Designing a minibinder for a helix-turn-helix domain protein

We start with a helical minibinder of 67 residues, which lays its second and third helices against the target. That target is a helix-turn-helix domain protein from a mine drainage metagenome, and the sequence here may be just one domain of it.

Target sequence: MAHKKKHALCYLRTHRRLWGLTQQDLAGLMGFQSAGHVSRIENGKRDPTIETALACEVLFGVSPSVMFPQAYDAVEERVMRDIHRLDGTLSDTSAVDLRKRELLSSAFARAITRPNAC

Starting design: MKKEIEKLKKKYKKLMRESPDKEKVLENMEKDLYQIEKKVRYNPKLYKEFLKEVKELLKEIEEIIEE

Predicted starting complex, target first:
């Protein structure tokens, strides 16, 4: 498994530069006290909070999973592992458990589906 | 992997210069890079090389943006 490292990949800097925003401009838009927080996120030294990731989508129109792919991968991997664990506890004879399994199967299917099916 | 990124670099530098919708070009580039990342994420040596190549690509794309 690829481990999350300092220097984690995100695309925030490229999108910020596309629109001519300074790091200070972006800090203000995201509610940070300084450009340093933006720099740390851009360089992968700090994970975005959920509010920050959503603010990026509001501002740039780019979903958190596309903007912060390594953060998404880490969450996806943990969730898939926990899906496997939960699935192993479900009964084949309970209507509630069958419904749970339906959700878990859908989540697994989405995780293996490529965004551009080709 | 290096050849796959070189192909993407060539493609997306051209698109960034020529396309009127640069925001969409970046989004598509990011999705294509994700597909490569999935292939190499479990090999630490290849992943380190992937990050290096992507950082170089982003620098070149940013230079084109400033043109």
């Amino acid at each position: 498994m690829a481990h999350k490292k300092k220097h984690a990949l995100c695309y925030l800097r490229t999108h910020r530069r596309l629109w001519g925003l300074t790091q200070q401009d972006l800090a203000g838009l995201m509610g940070f006290q300084s450009a340093g927080h933006v720099s740390r996120i851009e360089n992968g030294k700090r994970d975005p909070t959920i509010e920050t990731a959503l603010a990026c989508e509001v501002l740039f129109g780019v979903s958190p999973s596309v903007m912060f792919p390594q953060a998404y991968d880490a969450v996806e991997e943990r969730v898939m592992r926990d899906i496997h664990r939960l699935d192993g506890t479900l009964s084949d004879t309970s209507a509630v458990d069958l419904r749970k399994r339906e959700l878990l199967s859908s989540a697994f299917a989405r995780a293996i589906t490529r965004p551009n099916a080709c | 992997m290096k050849k796959e990124i070189e192909k993407l670099k060539k493609k997306y530098k051209k698109l960034m210069r020529e396309s009127p919708d640069k925001e969409k070009v970046l989004e598509n580039m990011e999705k294509d890079l994700y597909q490569i990342e999935k292939k190499v994420r479990y090999n630490p040596k290849l992943y380190k090389e992937f990050l290096k190549e992507v950082k170089e690509l982003l620098k070149e794309i940013e230079e084109i943006i400033e043109e």

All the structures and outcomes we discuss are computed predictions, judged at the binding interface rather than measured.

On the binder's second helix, L26 rests against target T14, H15 and L18, while E30 lies against target Y11 and V66 and hydrogen bonds to H15. Farther along, binder R41 forms a salt bridge with target D73, which also has the binder's acidic E37 nearby. On the third helix, L51 and V54 cover target L9, L58 meets target Y11, and E62 and E66 pair with target R17. Each variant is made from the best design so far, which we call the parent sequence, and is compared with it.

1. We begin with E23->D and I61->V, and the variant is predicted to bind far more weakly. In the parent sequence, E23 lies against target W19 and I61 just grazes target T14. Both changes keep the chemistry and remove a carbon, yet the binder can no longer be placed reliably. Lost reach may matter, but these modest contacts do not explain so large an effect.

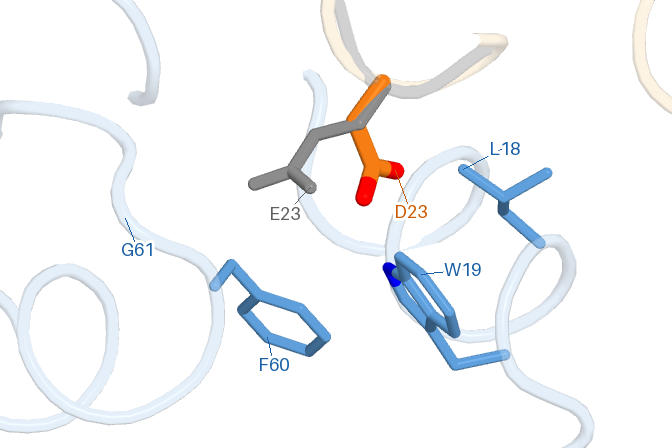
E23->D overlaid on the parent pose, with the old side chain in gray, the new one in orange, and target L18, W19, F60 and G61 in blue. Throughout, dashed lines are the polar contacts of just the one model drawn; the text goes by what most predictions agree on, which may be fewer bonds.

2. E30->P with Y47->F is expected to reduce affinity sharply. Binder E30 hydrogen bonds to target H15, and Y47 to target Q70; the variant has no dependable placement. Neither new side chain can make those bonds, and proline tends to disrupt a helix, so there are several plausible causes.

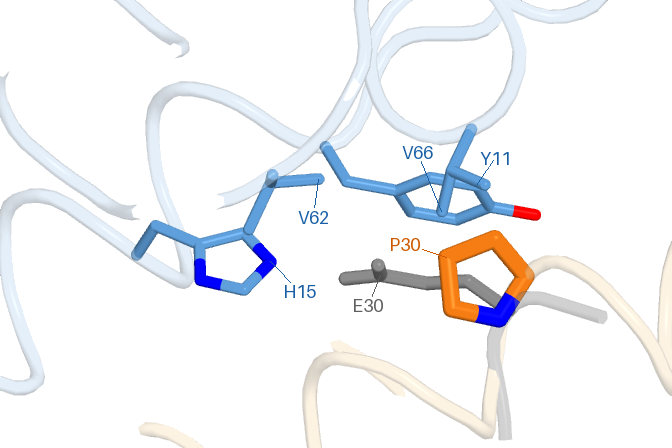
E30->P overlaid on the parent pose, beside target Y11, H15, V62 and V66.

3. With K55->Q and E62->Q, the binder is predicted to bind much more weakly. K55 only brushes target H7, whereas E62 hydrogen bonds to target T14 and forms a salt bridge with R17. The new contacts are uncertain. Glutamine keeps roughly the shape of glutamate without its charge, making that salt bridge a reasonable suspect.

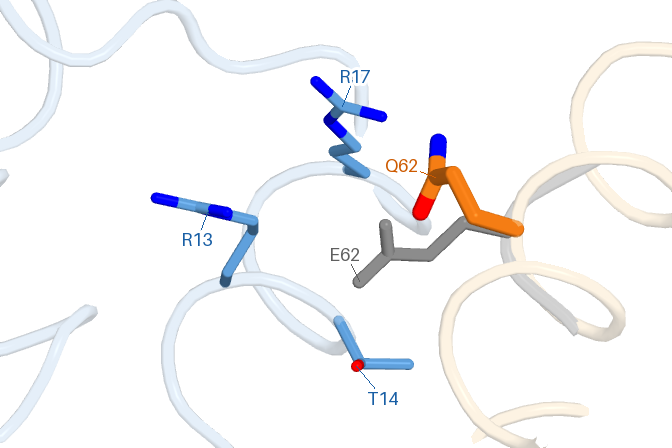
E62->Q in the parent pose, with target R13, T14 and R17.

4. Next come E27->I and E37->D, which together are expected to enhance affinity. Where E27 hardly reached target V66, I27 settles against target V62, plausibly because a branched hydrocarbon suits a valine neighbour. D37 still puts a negative charge near target D73, and binder Y47 loses its packing against target Q70. The contacts point toward position 27, though the pair cannot prove it. Both changes enter the parent sequence.

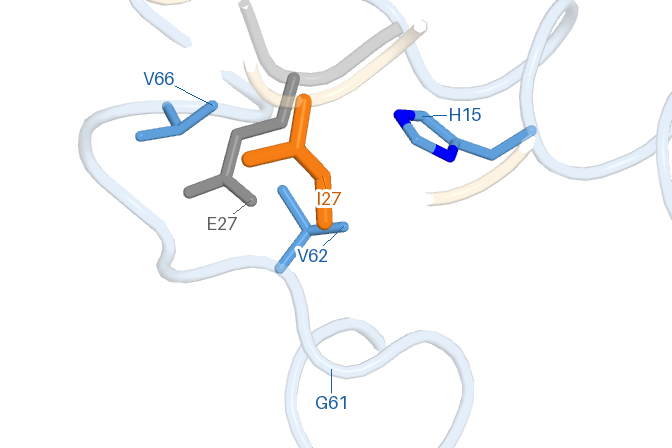
E27->I among target H15, G61, V62 and V66.

5. The variant carrying L26->K and Y42->R is predicted to bind far more weakly. L26 nestles among target T14, H15 and L18, while Y42, in a binder loop, only skims target E77. No convincing complex emerges after the changes. A likely cost is putting a charged lysine where leucine supplied nonpolar packing.

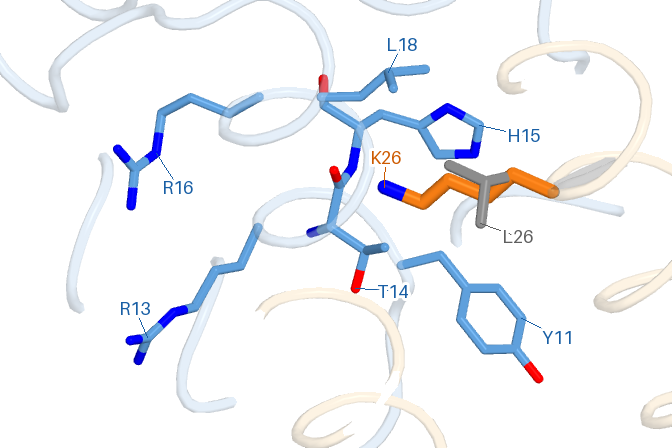
L26->K overlaid on the parent pose, near target Y11, T14, H15 and L18.

6. Pairing E30->Y with D37->H is expected to reduce affinity greatly. Histidine removes the negative charge near target D73, but tyrosine replaces a glutamate fitted against target Y11, H15 and V66. The binder's position becomes uncertain, so we can only infer that the ring may crowd this site or forfeit the bond to H15.

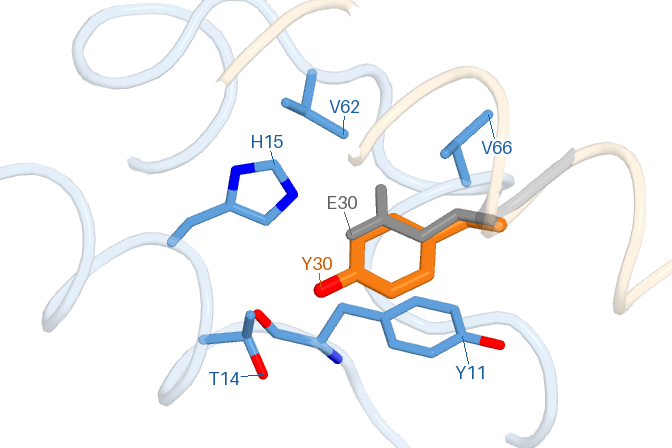
E30->Y in the parent pose, with target Y11, T14, H15, V62 and V66.

7. Now take K39->I and Y47->N: this variant is predicted to bind much more weakly. K39 has no lasting target contact, while Y47 hydrogen bonds to target Q70. The variant finds no clear seat on the target. Asparagine can form hydrogen bonds too, but it may be too short to stand in for tyrosine.

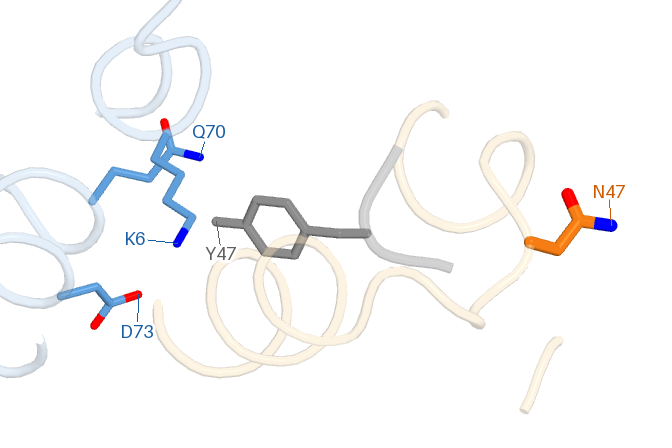
Y47->N superimposed on the parent pose, near target K6, Q70 and D73.

8. E23->G together with I65->T is expected to reduce affinity steeply. In the parent sequence, E23 leans on target W19 and I65 on target L18; their replacements cannot be located with confidence. Glycine removes a side chain and loosens helices, and threonine is smaller and more polar than isoleucine, so both could uncover this hydrophobic patch.

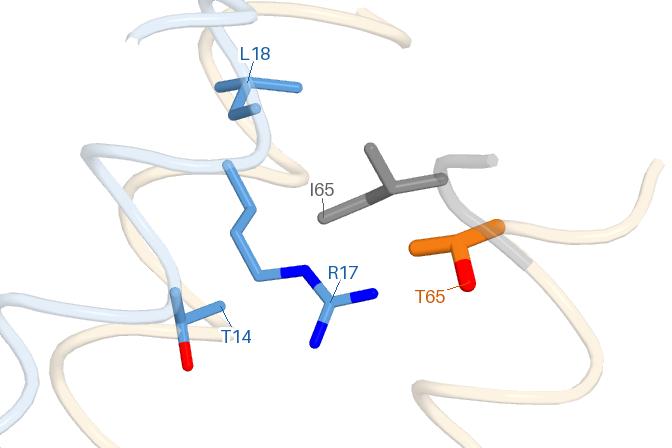
I65->T in the parent pose, beside target T14, R17 and L18.

9. After K55->R and L58->I, the design is predicted to bind far more weakly. K55 lightly touches target A8, L58 sits against target Y11, and the variant has no trustworthy arrangement. Isoleucine branches closer to the backbone than leucine, so it may fit the tyrosine ring poorly, although the arginine could also contribute.

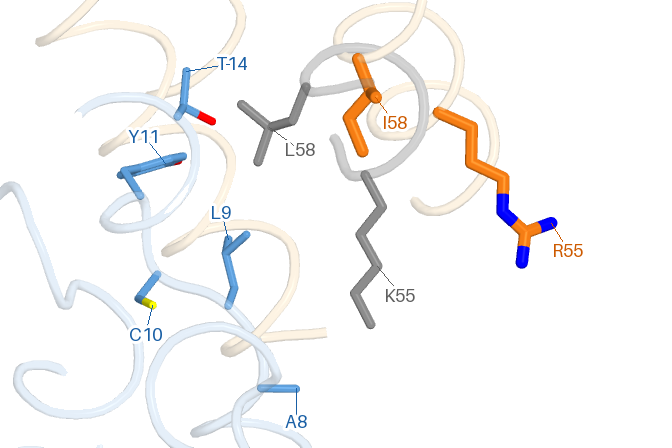
L58->I and K55->R overlaid on the parent pose, with target A8, L9, C10, Y11 and T14.

10. The combination of K31->L and D37->Q is expected to enhance affinity. K31 made only glancing contact with target V66, whereas L31 rests on target A117. Q37 sheds the negative charge near target D73, lies against target P69 and hydrogen bonds to its backbone. Nearby, binder Y34 trades its bond to target D73 for one to E76 and meets Y72, while binder Q35 gains packing against target R114. Added nonpolar contact and relief of repulsion may both help, and we carry both changes forward.

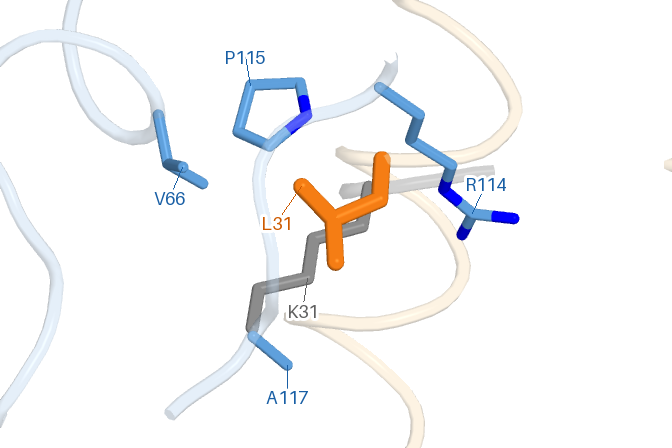
K31->L with target V66, R114, P115 and A117.

11. With L26->K and E30->G, the variant is predicted to bind much more weakly. The old side chains together covered target Y11, T14, H15, L18 and V66. Now the binder is modelled in a different pose, with K26 grazing target S105 and G30 just reaching target F108 and I112. This suggests that the original pair helps fix where the second helix sits.

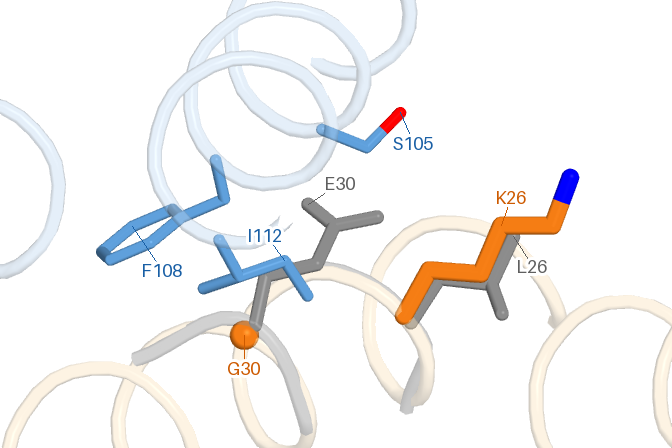
E30->G and L26->K, with the old binder laid onto the new pose, near target S105, F108 and I112.

12. Q37->E and Y47->L are expected to reduce affinity by a wide margin. Q37 bonds to the backbone of target P69, while Y47 by now only brushes target Q70 and D73. The variant's contacts are unresolved. Glutamate cannot donate a hydrogen bond as glutamine does, and it returns a negative charge to the neighbourhood of D73, which may explain the loss.

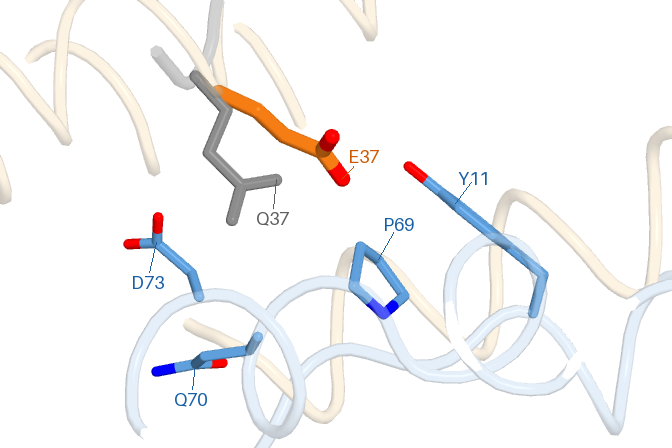
Q37->E in the parent pose, with target Y11, P69, Q70 and D73.

13. Introducing R41->A and L58->K gives a variant predicted to bind far more weakly. R41 forms salt bridges with target D73 and E76, and L58 covers target Y11. No reliable complex is found with the replacements. Alanine cannot pair with the acids, and lysine brings charge to a hydrophobic contact, so either could be responsible.

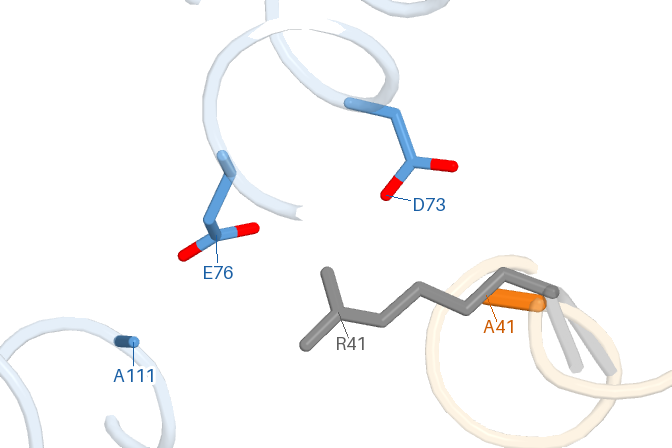
R41->A overlaid on the parent pose, beside target D73, E76 and A111.

14. We turn to L26->V with Q37->Y, a pair expected to reduce affinity strongly. L26 reaches target T14, H15 and L18, and Q37 engages target P69, but where the variant sits is unclear. Valine may be too short for the first site despite being hydrophobic, and tyrosine may be too bulky for the second.

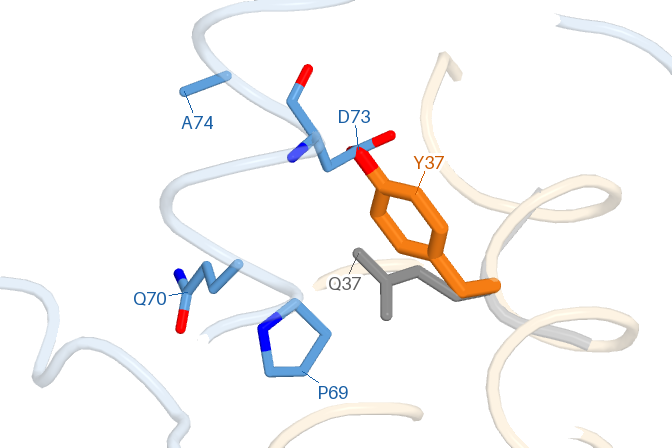
Q37->Y in the parent pose, near target P69, Q70, D73 and A74.

15. The variant with K38->E and L58->I is predicted to bind much more weakly. K38 skims target A111, I112 and T113, L58 meets target Y11, and the altered binder has no settled position. Reversing the charge near the target's acidic stretch could be costly. Isoleucine at 58 again accompanies a loss, but again with a partner change.

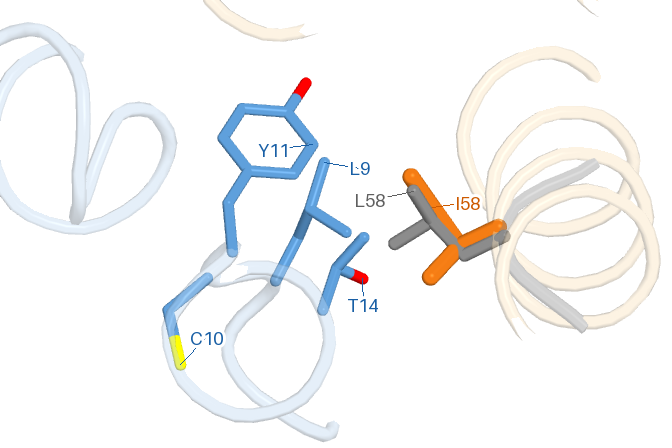
L58->I superimposed on the parent pose, with target L9, C10, Y11 and T14.

16. Q35->N and R41->N are expected to reduce affinity severely. Q35 lies along target R114, and R41 pairs with target D73 and E76. The prediction offers no dependable contacts for either asparagine. Both side chains become shorter and position 41 loses its charge, so reach and charge pairing are plausible explanations.

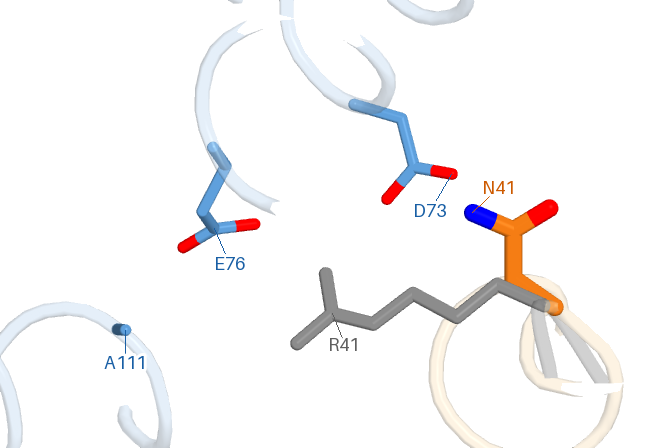
R41->N in the parent pose, beside target D73, E76 and A111.

17. With L31->W and Y47->N, we get a design predicted to bind far more weakly. L31 rests on target A117, while Y47 lightly touches target Q70 and D73. The variant cannot be positioned with any certainty. Tryptophan may be too large here, but asparagine at 47 also appeared in variant 7, so we cannot blame the ring alone.

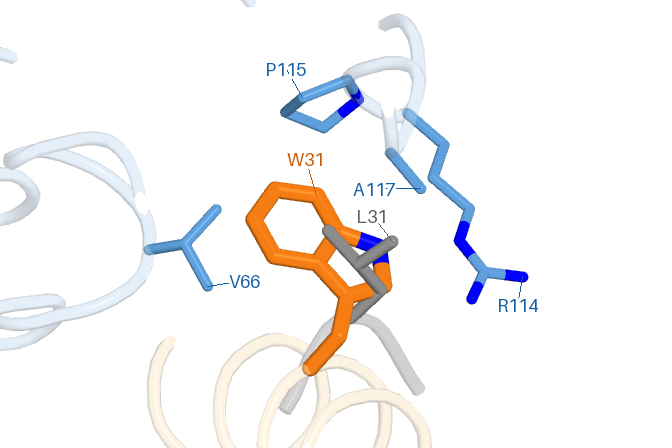
L31->W overlaid on the parent pose, among target V66, R114, P115 and A117.

18. Combining E23->K with K39->F yields a variant predicted to bind more tightly. K23 keeps the contact with target W19 and adds a hydrogen bond to the backbone of target F60. Lysine seems suited to both jobs, with a hydrocarbon stem for the ring and an amino tip that donates hydrogen bonds. F39, like K39, makes no persistent target contact, so its share is unknown. Elsewhere, binder L31 gains contact with target P115, and binder Y34 and Y42 gain hydrogen bonds to target D73 and E77, respectively. Both changes join the parent sequence.

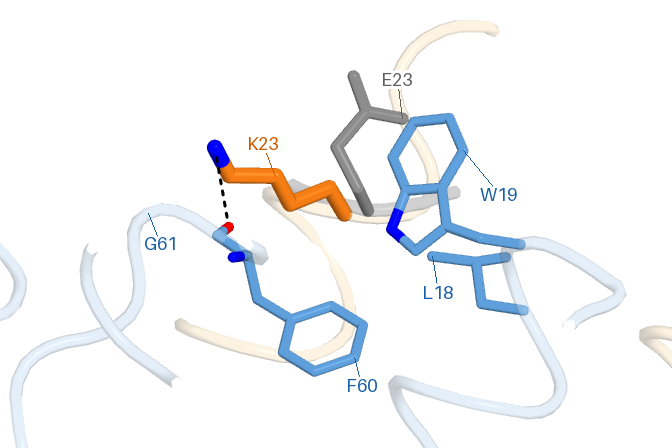
E23->K with target L18, W19, F60 and G61.

19. L31->T with Y34->F is expected to reduce affinity greatly. L31 lay against target V66, R114 and P115, whereas T31 holds no regular contact. Y34 touched target P69 and P115 and hydrogen bonded to D73 and E76; F34, lacking the hydroxyl, simply rests on target Y72. Binder N28 and D32 also lose their links to target R114, and Y42 its bond to target E77. New contacts from binder Y47, L51 and K55 apparently do not compensate, so we keep the parent sequence.

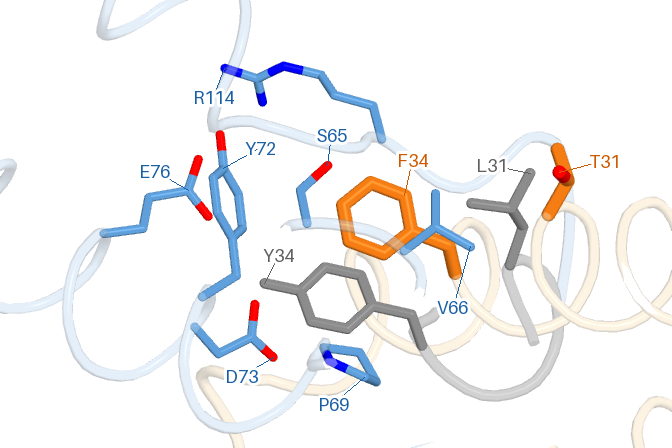
Y34->F and L31->T, with target V66, P69, Y72, D73, E76 and R114.

The best design overall is variant 18, which differs from the start by E23->K, E27->I, K31->L, E37->Q (by way of aspartate) and K39->F. It is predicted to bind far more tightly than the starting design, and its interface is modelled with confidence.

Final design: MKKEIEKLKKKYKKLMRESPDKKKVLINMELDLYQIQKFVRYNPKLYKEFLKEVKELLKEIEEIIEE

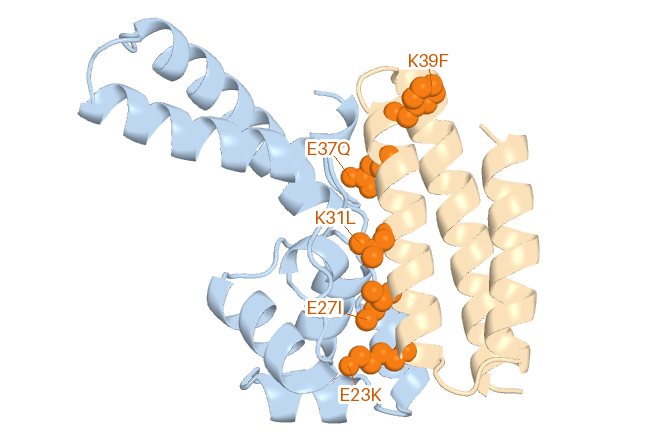
The whole final complex, with the target in pale blue, the binder in pale orange, and side chains that differ from the start as orange spheres.

So what does this target want from a binder? Every change came with a partner, so preferences at single positions remain inferences. The predictions favor well-fitted aliphatic side chains along both helices: binder L26 and I65 against target L18, I27 against target V62, L31 against target V66 and P115, L51 and V54 over target L9, and L58 on target Y11.

Around that packing, they favor polar groups matched to the local surface. Binder E30 bonds to target H15, and E62 and E66 answer the basic patch at target R13 and R17. The acidic patch at target D73 and E76 suits arginine at binder position 41 and a tyrosine hydroxyl at 34. Long hydrogen bond donors, lysine at 23 and neutral glutamine at 37, reach the target backbone.

The predictions argue against an acid at binder position 37, a charge at 26 or 58, replacing E30, and removing the charge at 41 or 62. They also discourage shortening or reshaping side chains that already fit, since even conservative pairs of changes bring large losses in predicted affinity.